# Substitutions in an antibody Fv against a cytochrome c domain-containing protein

A protein surface rich in lysine and arginine poses a particular chemical problem. These side chains are long and flexible, with a charged tip that is well solvated by water and a hydrocarbon stem that can lie against other groups. A binder has to make up for the water it displaces while leaving room for the whole side chain. The site examined here, on a cytochrome c domain-containing protein from a Nitrospirota bacterium, was a surface of this kind, made up of loops and stretches of helix.

All structures and outcomes below were computed, and none was measured in a binding experiment.

Target sequence: MKKLMFGLVLMLCFSFTASADDVKNGEAIFHKKCKACHRLTDGTKVGPGLLGVTKRRSMEWLHRWLQNPKGMIKSGDPIAVALKKKYKKTMRKLKEMQTEQNRKDIIAFLKQNDSAL

Starting Fv: VH: DVQLQESGPSLVKPSQTLSLTCSVTGDSITRDGWSWIRKFPGNRLEYMGYVDSTGYIDYNPSLKSRISITRDTSKNQYYLDLNSVTTEDTATYYCANFLPDYWGQGTLVTVSA VL: DIVLTQSPATLSVTPGNSVSLSCRASQSVDEILHWYQQKSHESPRLLIKAADELESGIPSRFSGSGSGTDFTLSINSVETEDFGMYFCQQADDEVETFGGGTKLEIK

Structure prediction before any mutation:
């Protein structure tokens, strides 16, 4: 009786970890807000194809870019400036990307898209 | 270059299921998204739905209860099923890629008793 | 759904003259508006993507402009091959929609 209850308490203490990133939320945001301009393959639509993007860009860069693309271009970030020059259009600052968890979720979705690489 | 070709019946009876195939050549269907679009008599175009490169599917809400889009990557084909058709579903049906910048030739489907 | 209103419904023009076709969206679609041509018995052909980007292989007499709700397709010096239907499409919203079309015909 006492040993079984003690073991259950210890197992419950290890069950509380930080929330995992939600790939399904990232997928939903992509299809609602990003598919208009981006393919998930390497082919250009309005903007670049996103296949391999999580291998080409650091997580810090992706967070900054998703949060404020225009601000990164104005700051002179070399990658952001080159993207503007190549594609002519500026990526829209999205309300959904102002939440850190939403950025993590879309990056997790893009990582899943890149997993076959 | 990518080419798309619709195939299926040209005549379907009311209440039946309209089933169309789009055959894609020149690239793998896993490299893009693929749509069904129809043009009614009178030149009104309607976006019906699509399947993306990952297999994600989205439907026009007006059709959601009746439509199914699927794909077979081994055949390089994707499909439209439209259930419970009426004469108002008479249209030219196009398959197209995601933008779309490649269109099939279109196939006229008449729904008539 | 976002409604796209194209005007005029029919535009009669003598070859060699220039024309402008209008597409107005019921709410902003930013720059995510595409233009298509459809000639009799043909499939639609993409002319302009993202309001102003000319598609490869399309003659330079075609151009596009606009952002938000008001968009224009311009044809400088219309040629006989340009007659047919013109459609705009918004792809910014979850439910992509088309305009009702403008018929370009010989005067």
């Amino acid at each position: 009786m006492k040993k079984l209850m003690f073991g259950l308490v210890l197992m419950l203490c290890f069950s509380f970890t930080a929330s995992a990133d939600d790939v399904k939320n990232g997928e939903a945001i992509f299809h609602k807000k990003c598919k208009a301009c981006h393919r998930l393959t390497d082919g250009t639509k309005v903007g670049p194809g996103l296949l391999g993007v999580t291998k080409r860009r650091s997580m810090e860069w992706l967070h900054r870019w998703l949060q404020n693309p225009k601000g990164m271009i104005k700051s002179g970030d070399p990658i952001a400036v080159a993207l503007k020059k190549k594609y002519k259009k500026t990526m829209r600052k999205l309300k959904e990307m102002q939440t850190e968890q939403n950025r993590k979720d879309i990056i997790a979705f893009l990582k899943q898209n890149d997993s076959a690489l | 270059d990518v080419q798309l070709q619709e195939s299926g019946p040209s005549l379907v009876k009311p209440s039946q299921t309209l089933s169309l195939t789009c055959s894609v050549t020149g690239d793998s269907i896993t490299r893009d998204g693929w749509s069904w679009i129809r043009k009614f008599p009178g030149n009104r175009l309607e976006y019906m739905g699509y399947v993306d490169s990952t297999g994600y599917i989205d439907y026009n809400p007006s059709l959601k209860s009746r439509i199914s889009i699927t794909r077979d990557t081994s055949k390089n084909q994707y499909y439209l099923d439209l259930n419970s058709v009426t004469t108002e579903d008479t249209a030219t049906y196009y398959c197209a890629n995601f933008l779309p910048d490649y269109w099939g030739q279109g196939t006229l489907v008449t729904v008539s008793a | 759904d976002i409604v796209l209103t194209q005007s005029p419904a029919t535009l009669s023009v003598t070859p060699g003259n220039s024309v402008s076709l209008s597409c107005r969206a019921s709410q902003s679609v930013d720059e995510i508006l595409h233009w298509y041509q459809q000639k009799s018995h043909e499939s639609p052909r993409l002319l302009i993507k993202a309001a102003d980007e000319l598609e490869s292989g399309i003659p330079s007499r075609f151009s596009g402009s606009g952002s938000g709700t008001d968009f224009t397709l311009s044809i400088n010096s219309v040629e006989t091959e340009d007659f047919g239907m013109y459609f705009c499409q918004q792809a910014d919203d979850e439910v992509e929609t088309f305009g009702g079309g403008t018929k370009l015909e010989i005067k």

Binder residues carry the prefix HC (heavy chain) or LC (light chain), and residues without a prefix belong to the target. Numbering runs sequentially along each chain and follows no antibody convention. Each trial made one substitution in the running best, initially the starting Fv, and was compared with it.

## Trial 1: LC I32F

LC Ile32, in CDR-L1, rested against Cys37 in a target loop. Replacing it with phenylalanine caused a large predicted loss, and the starting design remained the running best. The variant could not be placed on the target with confidence, so its contacts were unknown. The rigid ring may have been too bulky for the space that isoleucine occupied.

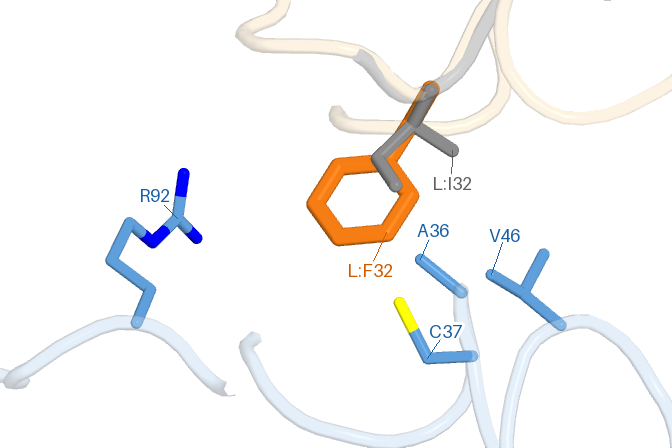
LC I32F, with the variant overlaid on the earlier design's pose near Ala36, Cys37, Val46 and Arg92, showing the old side chain in gray, the new one in orange and target residues in blue. The close-ups each come from a single predicted structure, whose polar contacts are dashed; only those that persist from model to model count as bonds in the text.

## Trial 2: HC F98G

HC Phe98, in CDR-H3, lay against Lys35 and Lys45. The change to glycine brought a predicted gain and became the running best. HC Gly98 only grazed Arg39 and Lys45, while elsewhere LC Glu53 came to lie against Lys89. Since removing a contacting ring helped, it may have been crowding the lysines or shielding their charges from water, although the contacts alone did not establish this.

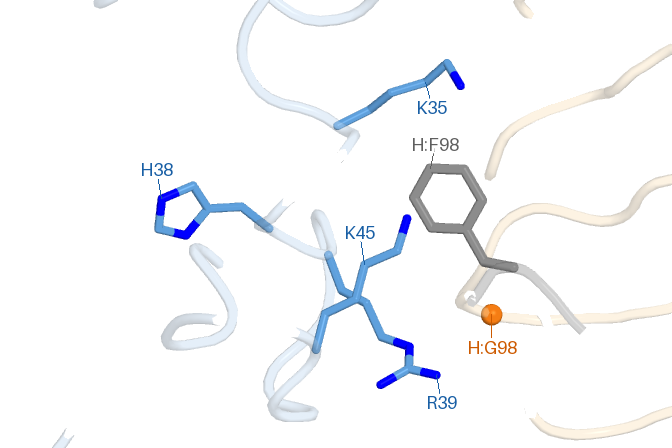
HC F98G with target Lys35, His38, Arg39 and Lys45.

## Trial 3: LC E53I

LC Glu53, in CDR-L2, both touched Lys89 and formed a salt bridge with it. Isoleucine at this position produced a predicted gain and was carried forward. LC Ile53 stayed against Lys89, and LC Glu31 picked up a salt bridge to that lysine. With LC Asp52 also nearby, the glutamate had probably been a surplus charge in an acidic cluster, and a neutral side chain may have eased repulsion within it.

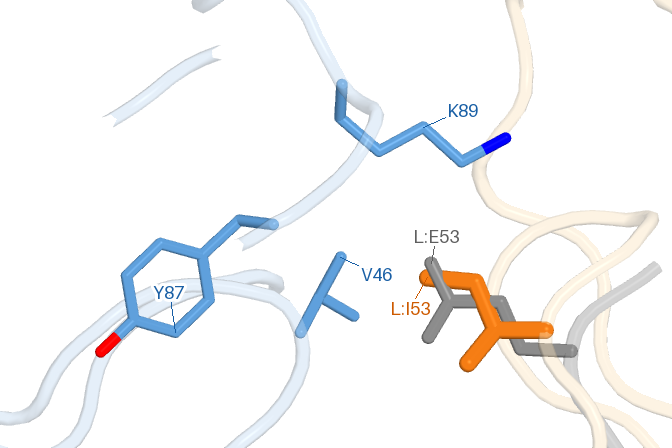
LC E53I with target Val46, Tyr87 and Lys89.

## Trial 4: HC D32Q

HC Asp32, in CDR-H1, sat against Arg39 and was paired with it by a salt bridge. A large predicted loss followed its replacement by glutamine, which was not kept. HC Gln32 still touched Arg39 and hydrogen-bonded to it. A neutral amide was apparently a poor stand-in for a carboxylate opposite this guanidinium group.

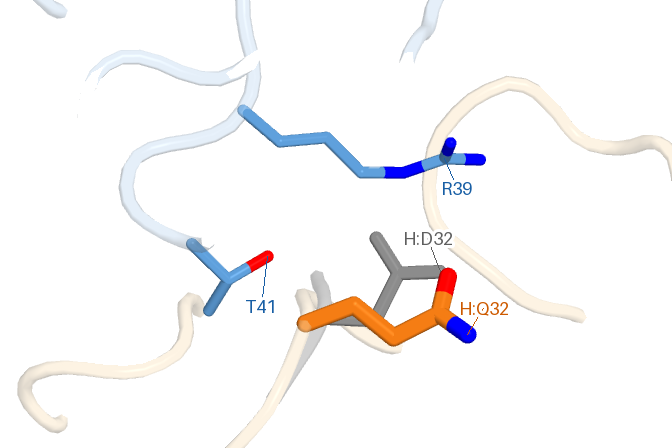
HC D32Q with target Arg39 and Thr41.

## Trial 5: HC L99A

HC Leu99, in CDR-H3, made nonpolar contact with Lys45. Shortening it to alanine gave a predicted loss, so leucine stayed. HC Ala99 still reached Lys45, but a methyl group presumably covered less of the lysine's hydrocarbon stem.

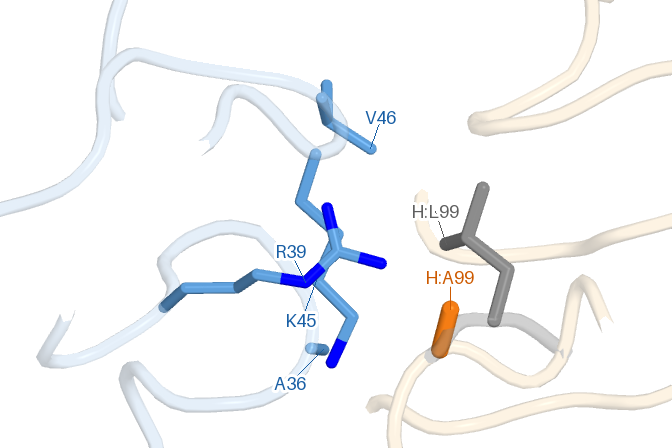
HC L99A with target Ala36, Arg39, Lys45 and Val46.

## Trial 6: HC T30Y

HC Thr30, in CDR-H1, made only marginal contact with Thr41. Tyrosine left the prediction essentially unchanged and was not adopted. HC Tyr30 found no persistent partner on the target, which suggested that this position lay at the edge of the interface.

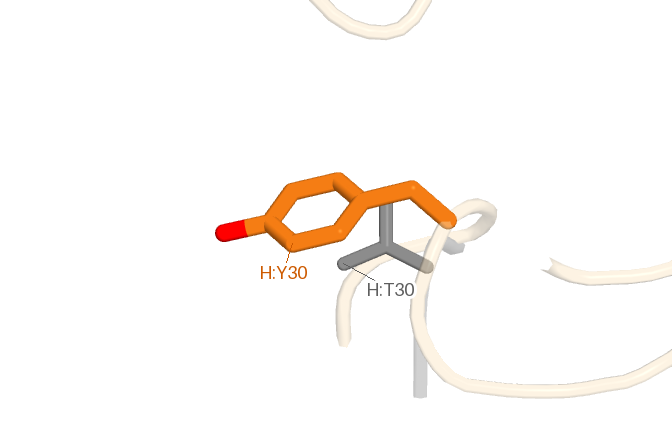
HC T30Y, with no target residue near enough to be drawn.

## Trial 7: HC Y56S

HC Tyr56, in CDR-H2, lay across Glu27 and His31 on a target helix. Exchanging it for serine resulted in a predicted loss, and the running best stood. HC Ser56 hydrogen-bonded to Glu27 but no longer touched His31. The new bond seemingly did not make up for the broad surface of the ring.

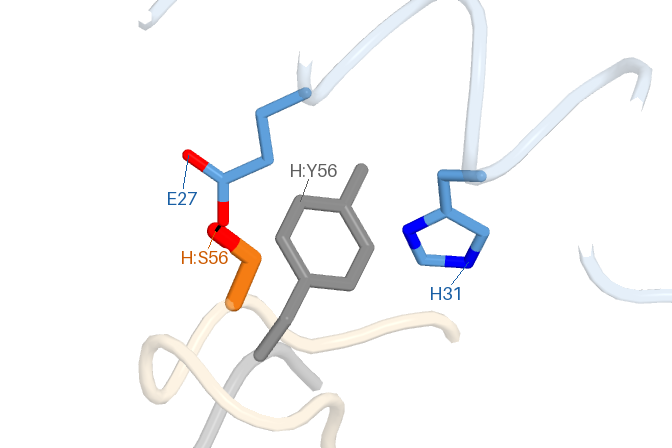
HC Y56S with target Glu27 and His31.

## Trial 8: LC D30Y

LC Asp30, in CDR-L1, lay against Arg92 and formed a salt bridge with it. With tyrosine in its place there was no clear predicted change, and aspartate was retained. LC Tyr30 kept the contact with Arg92 without the charge pairing. An aromatic ring can sit favorably against arginine, which may have offset the missing bridge.

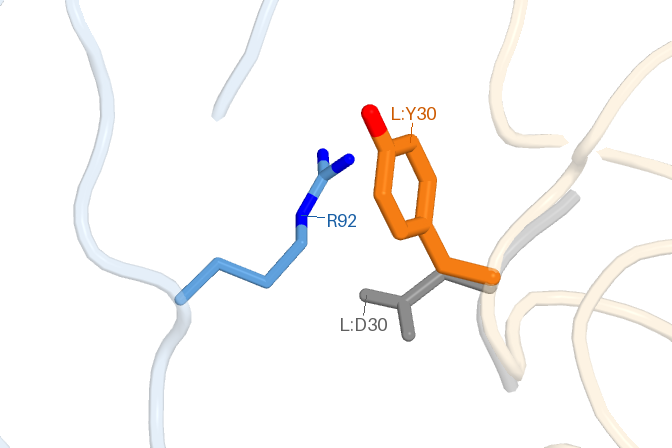
LC D30Y with target Arg92.

## Trial 9: HC G33E

HC Gly33, in CDR-H1, had no lasting contact with the target. Introducing glutamate yielded a predicted gain, and this variant became the running best. HC Glu33 formed salt bridges with Lys35 and Lys45, which probably accounted for the improvement. These were the lysines that HC Phe98 had once touched. Removal of that ring may have made room for the carboxylate, but glutamate was never tried with the ring present.

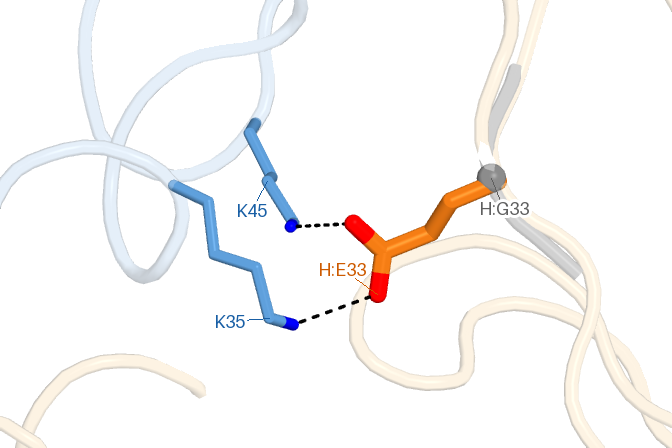
HC G33E with target Lys35 and Lys45.

## Trial 10: HC D32W

HC Asp32, the salt-bridge partner lying against Arg39, was changed to tryptophan. The outcome was a predicted loss, and aspartate remained. HC Trp32 rested against Arg39 with no charge to offer, while HC Glu33 gained a salt bridge to Arg39 and gave up its bridge to Lys35. As with glutamine, the missing carboxylate was the likely cause, and borrowing the neighboring one left Lys35 less well served.

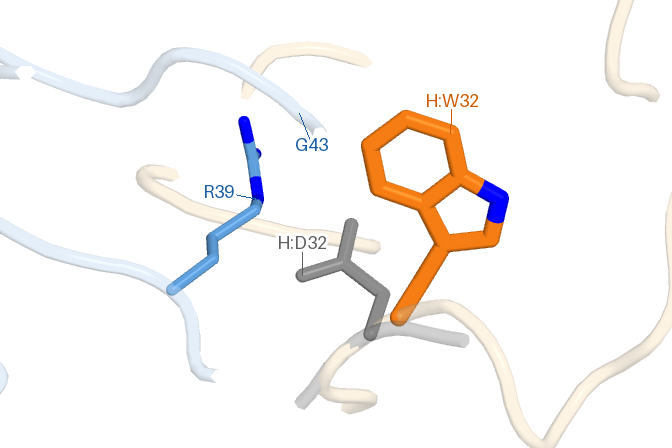
HC D32W with target Arg39 and Gly43.

## Trial 11: LC I53Q

LC Ile53, which leaned on Lys89, was replaced by glutamine. The prediction was about level with the running best, which kept isoleucine. LC Gln53 maintained the Lys89 contact and added a hydrogen bond to the backbone of Tyr87. That a polar and a nonpolar neutral residue fared alike suggested that the earlier benefit here came more from removing the charge than from adding hydrophobicity.

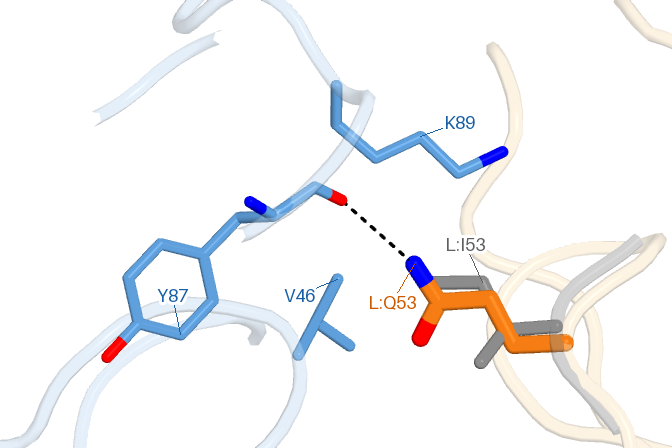
LC I53Q with target Val46, Tyr87 and Lys89.

## Trial 12: HC Y56D

Aspartate was substituted for HC Tyr56, whose ring covered Glu27 and His31. This led to a large predicted loss and was discarded. HC Asp56 placed a negative charge close to Glu27, and HC Asp52 now also sat near that glutamate. New contacts of HC Arg31 with Thr41 and of LC Lys49 with Lys45 did not compensate. Repulsion, added to the loss of the ring, probably explained why aspartate fared so poorly.

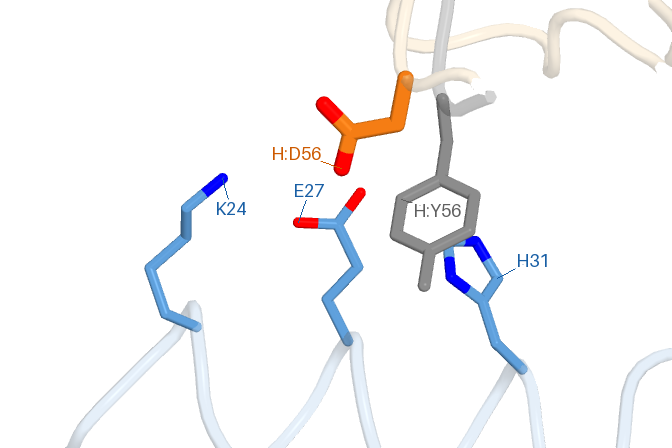
HC Y56D with target Lys24, Glu27 and His31.

## Trial 13: HC Y50H

HC Tyr50, in CDR-H2, was in contact with both His31 and Lys35. Histidine there incurred a predicted loss and was not carried forward. HC His50 touched Lys35 but not His31. Lys35 also changed partners, gaining a salt bridge with HC Asp58 and losing those with HC Glu33 and LC Glu96. The larger tyrosine ring may therefore have both covered His31 and held the lysine in a favorable position.

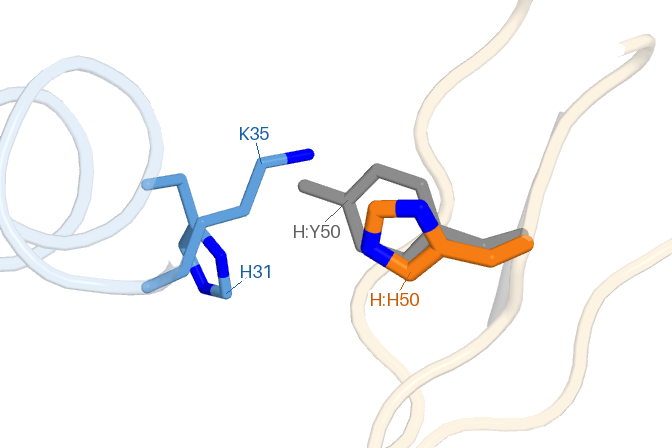
HC Y50H with target His31 and Lys35.

## Trial 14: HC Y56F

HC Tyr56, set against Glu27 and His31, was converted to phenylalanine, which removed only the hydroxyl. Predicted binding was much the same, and tyrosine stayed in the running best. HC Phe56 preserved the contacts with Glu27 and His31, implying that the ring mattered and the hydroxyl added little.

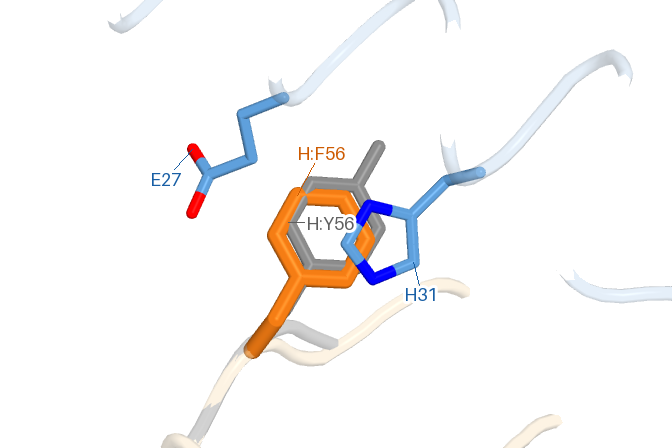
HC Y56F with target Glu27 and His31.

## Trial 15: LC E94G

LC Glu94, in CDR-L3, touched Lys32 on the target helix. Reducing it to glycine registered as neither a predicted gain nor a predicted loss, and the substitution was not kept. LC Gly94 had no regular contact with the target. The glutamate had not formed a salt bridge with Lys32 and had probably contributed little.

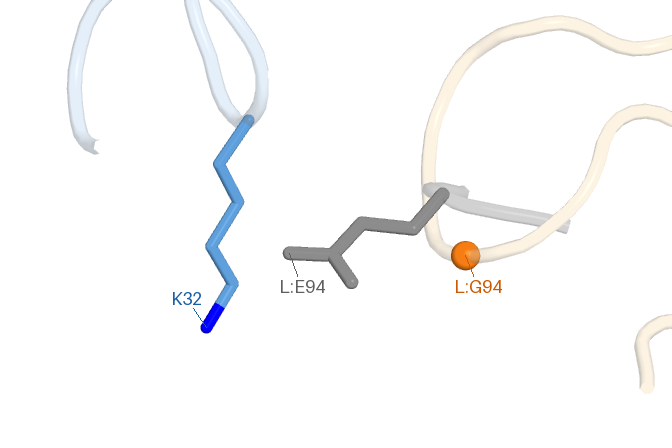
LC E94G with target Lys32.

## Trial 16: HC Y56L

Leucine took the place of HC Tyr56 opposite Glu27 and His31. The variant showed a predicted loss and was set aside. HC Leu56 still touched both residues, so the identity of its partners did not explain the result. A flat aromatic face may have fitted against His31 better than a branched aliphatic group could.

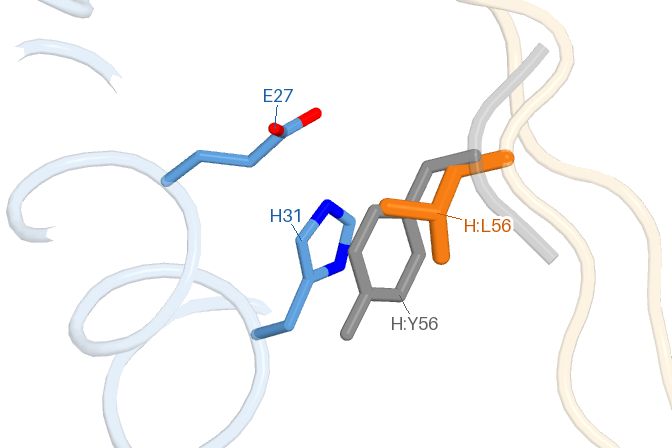
HC Y56L with target Glu27 and His31.

## Trial 17: LC D92E

LC Asp92, in CDR-L3, formed a salt bridge with the target's Arg92. Lengthening it to glutamate made no appreciable difference to the prediction, and the running best was unaltered. LC Glu92 formed the same bridge, presumably because the flexible arginine could accommodate an extra methylene group in its partner.

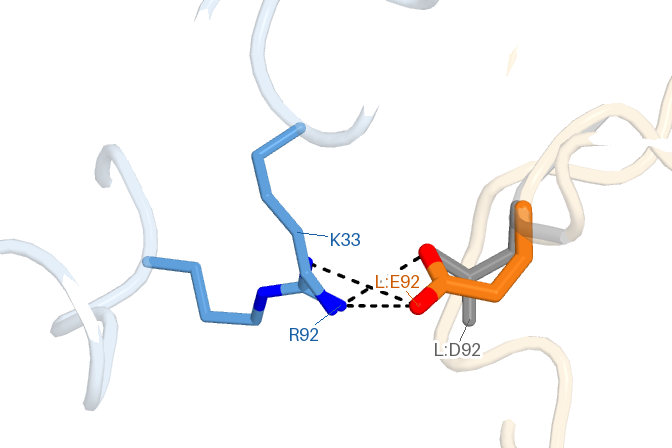
LC D92E with target Lys33 and Arg92.

## Trial 18: HC Y56T

HC Tyr56, in contact with Glu27 and His31, was replaced by threonine. A predicted loss resulted, and tyrosine was retained. HC Thr56 hydrogen-bonded to Glu27 and touched His31. Although it engaged both residues, its small side chain probably could not reproduce the coverage of an aromatic ring.

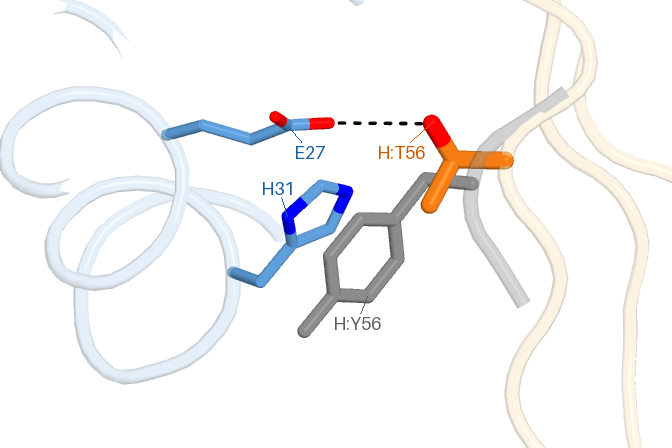
HC Y56T with target Glu27 and His31.

## The final design

The best design overall was the one reached in trial 9, which combined HC F98G, LC E53I and HC G33E. It showed a large predicted gain over the starting Fv, and its interface was modelled with confidence.

Final Fv: VH: DVQLQESGPSLVKPSQTLSLTCSVTGDSITRDEWSWIRKFPGNRLEYMGYVDSTGYIDYNPSLKSRISITRDTSKNQYYLDLNSVTTEDTATYYCANGLPDYWGQGTLVTVSA VL: DIVLTQSPATLSVTPGNSVSLSCRASQSVDEILHWYQQKSHESPRLLIKAADILESGIPSRFSGSGSGTDFTLSINSVETEDFGMYFCQQADDEVETFGGGTKLEIK

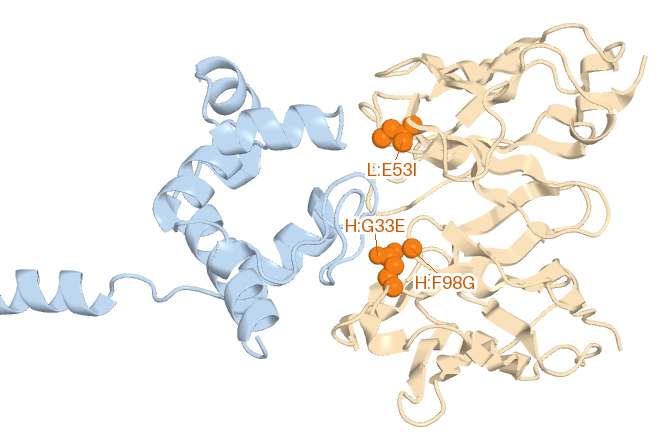
The whole final complex, with the target in pale blue, the binder in pale orange and the side chains that differ from the start as orange spheres.

## What the predictions favored at this site

On the basic loops, the predictions favored carboxylates placed to meet particular charges: HC Asp32 at Arg39, and HC Glu33 at Lys35 and Lys45. Around Lys45 they also preferred leucine to alanine at HC 99, and glycine to phenylalanine at HC 98. More acid was not always better. Lys89 already had LC Glu31 and LC Asp52 within reach, and a neutral residue, isoleucine or glutamine, was preferred at LC 53.

On the helix bearing Glu27 and His31, the predictions favored aromatic rings, with tyrosine over histidine at HC 50 and either tyrosine or phenylalanine at HC 56. HC 30, LC 30, LC 92 and LC 94 tolerated the one alternative tried at each. The salt bridges from HC Arg31 to Asp42, HC Asp101 to Arg39 and LC Glu96 to Lys35 were part of the final modelled interface but were never tested by substitution.

The changes to avoid, according to these predictions, were a neutral residue at HC 32, phenylalanine at LC 32, and a non-aromatic side chain at HC 56, above all an acidic one facing Glu27.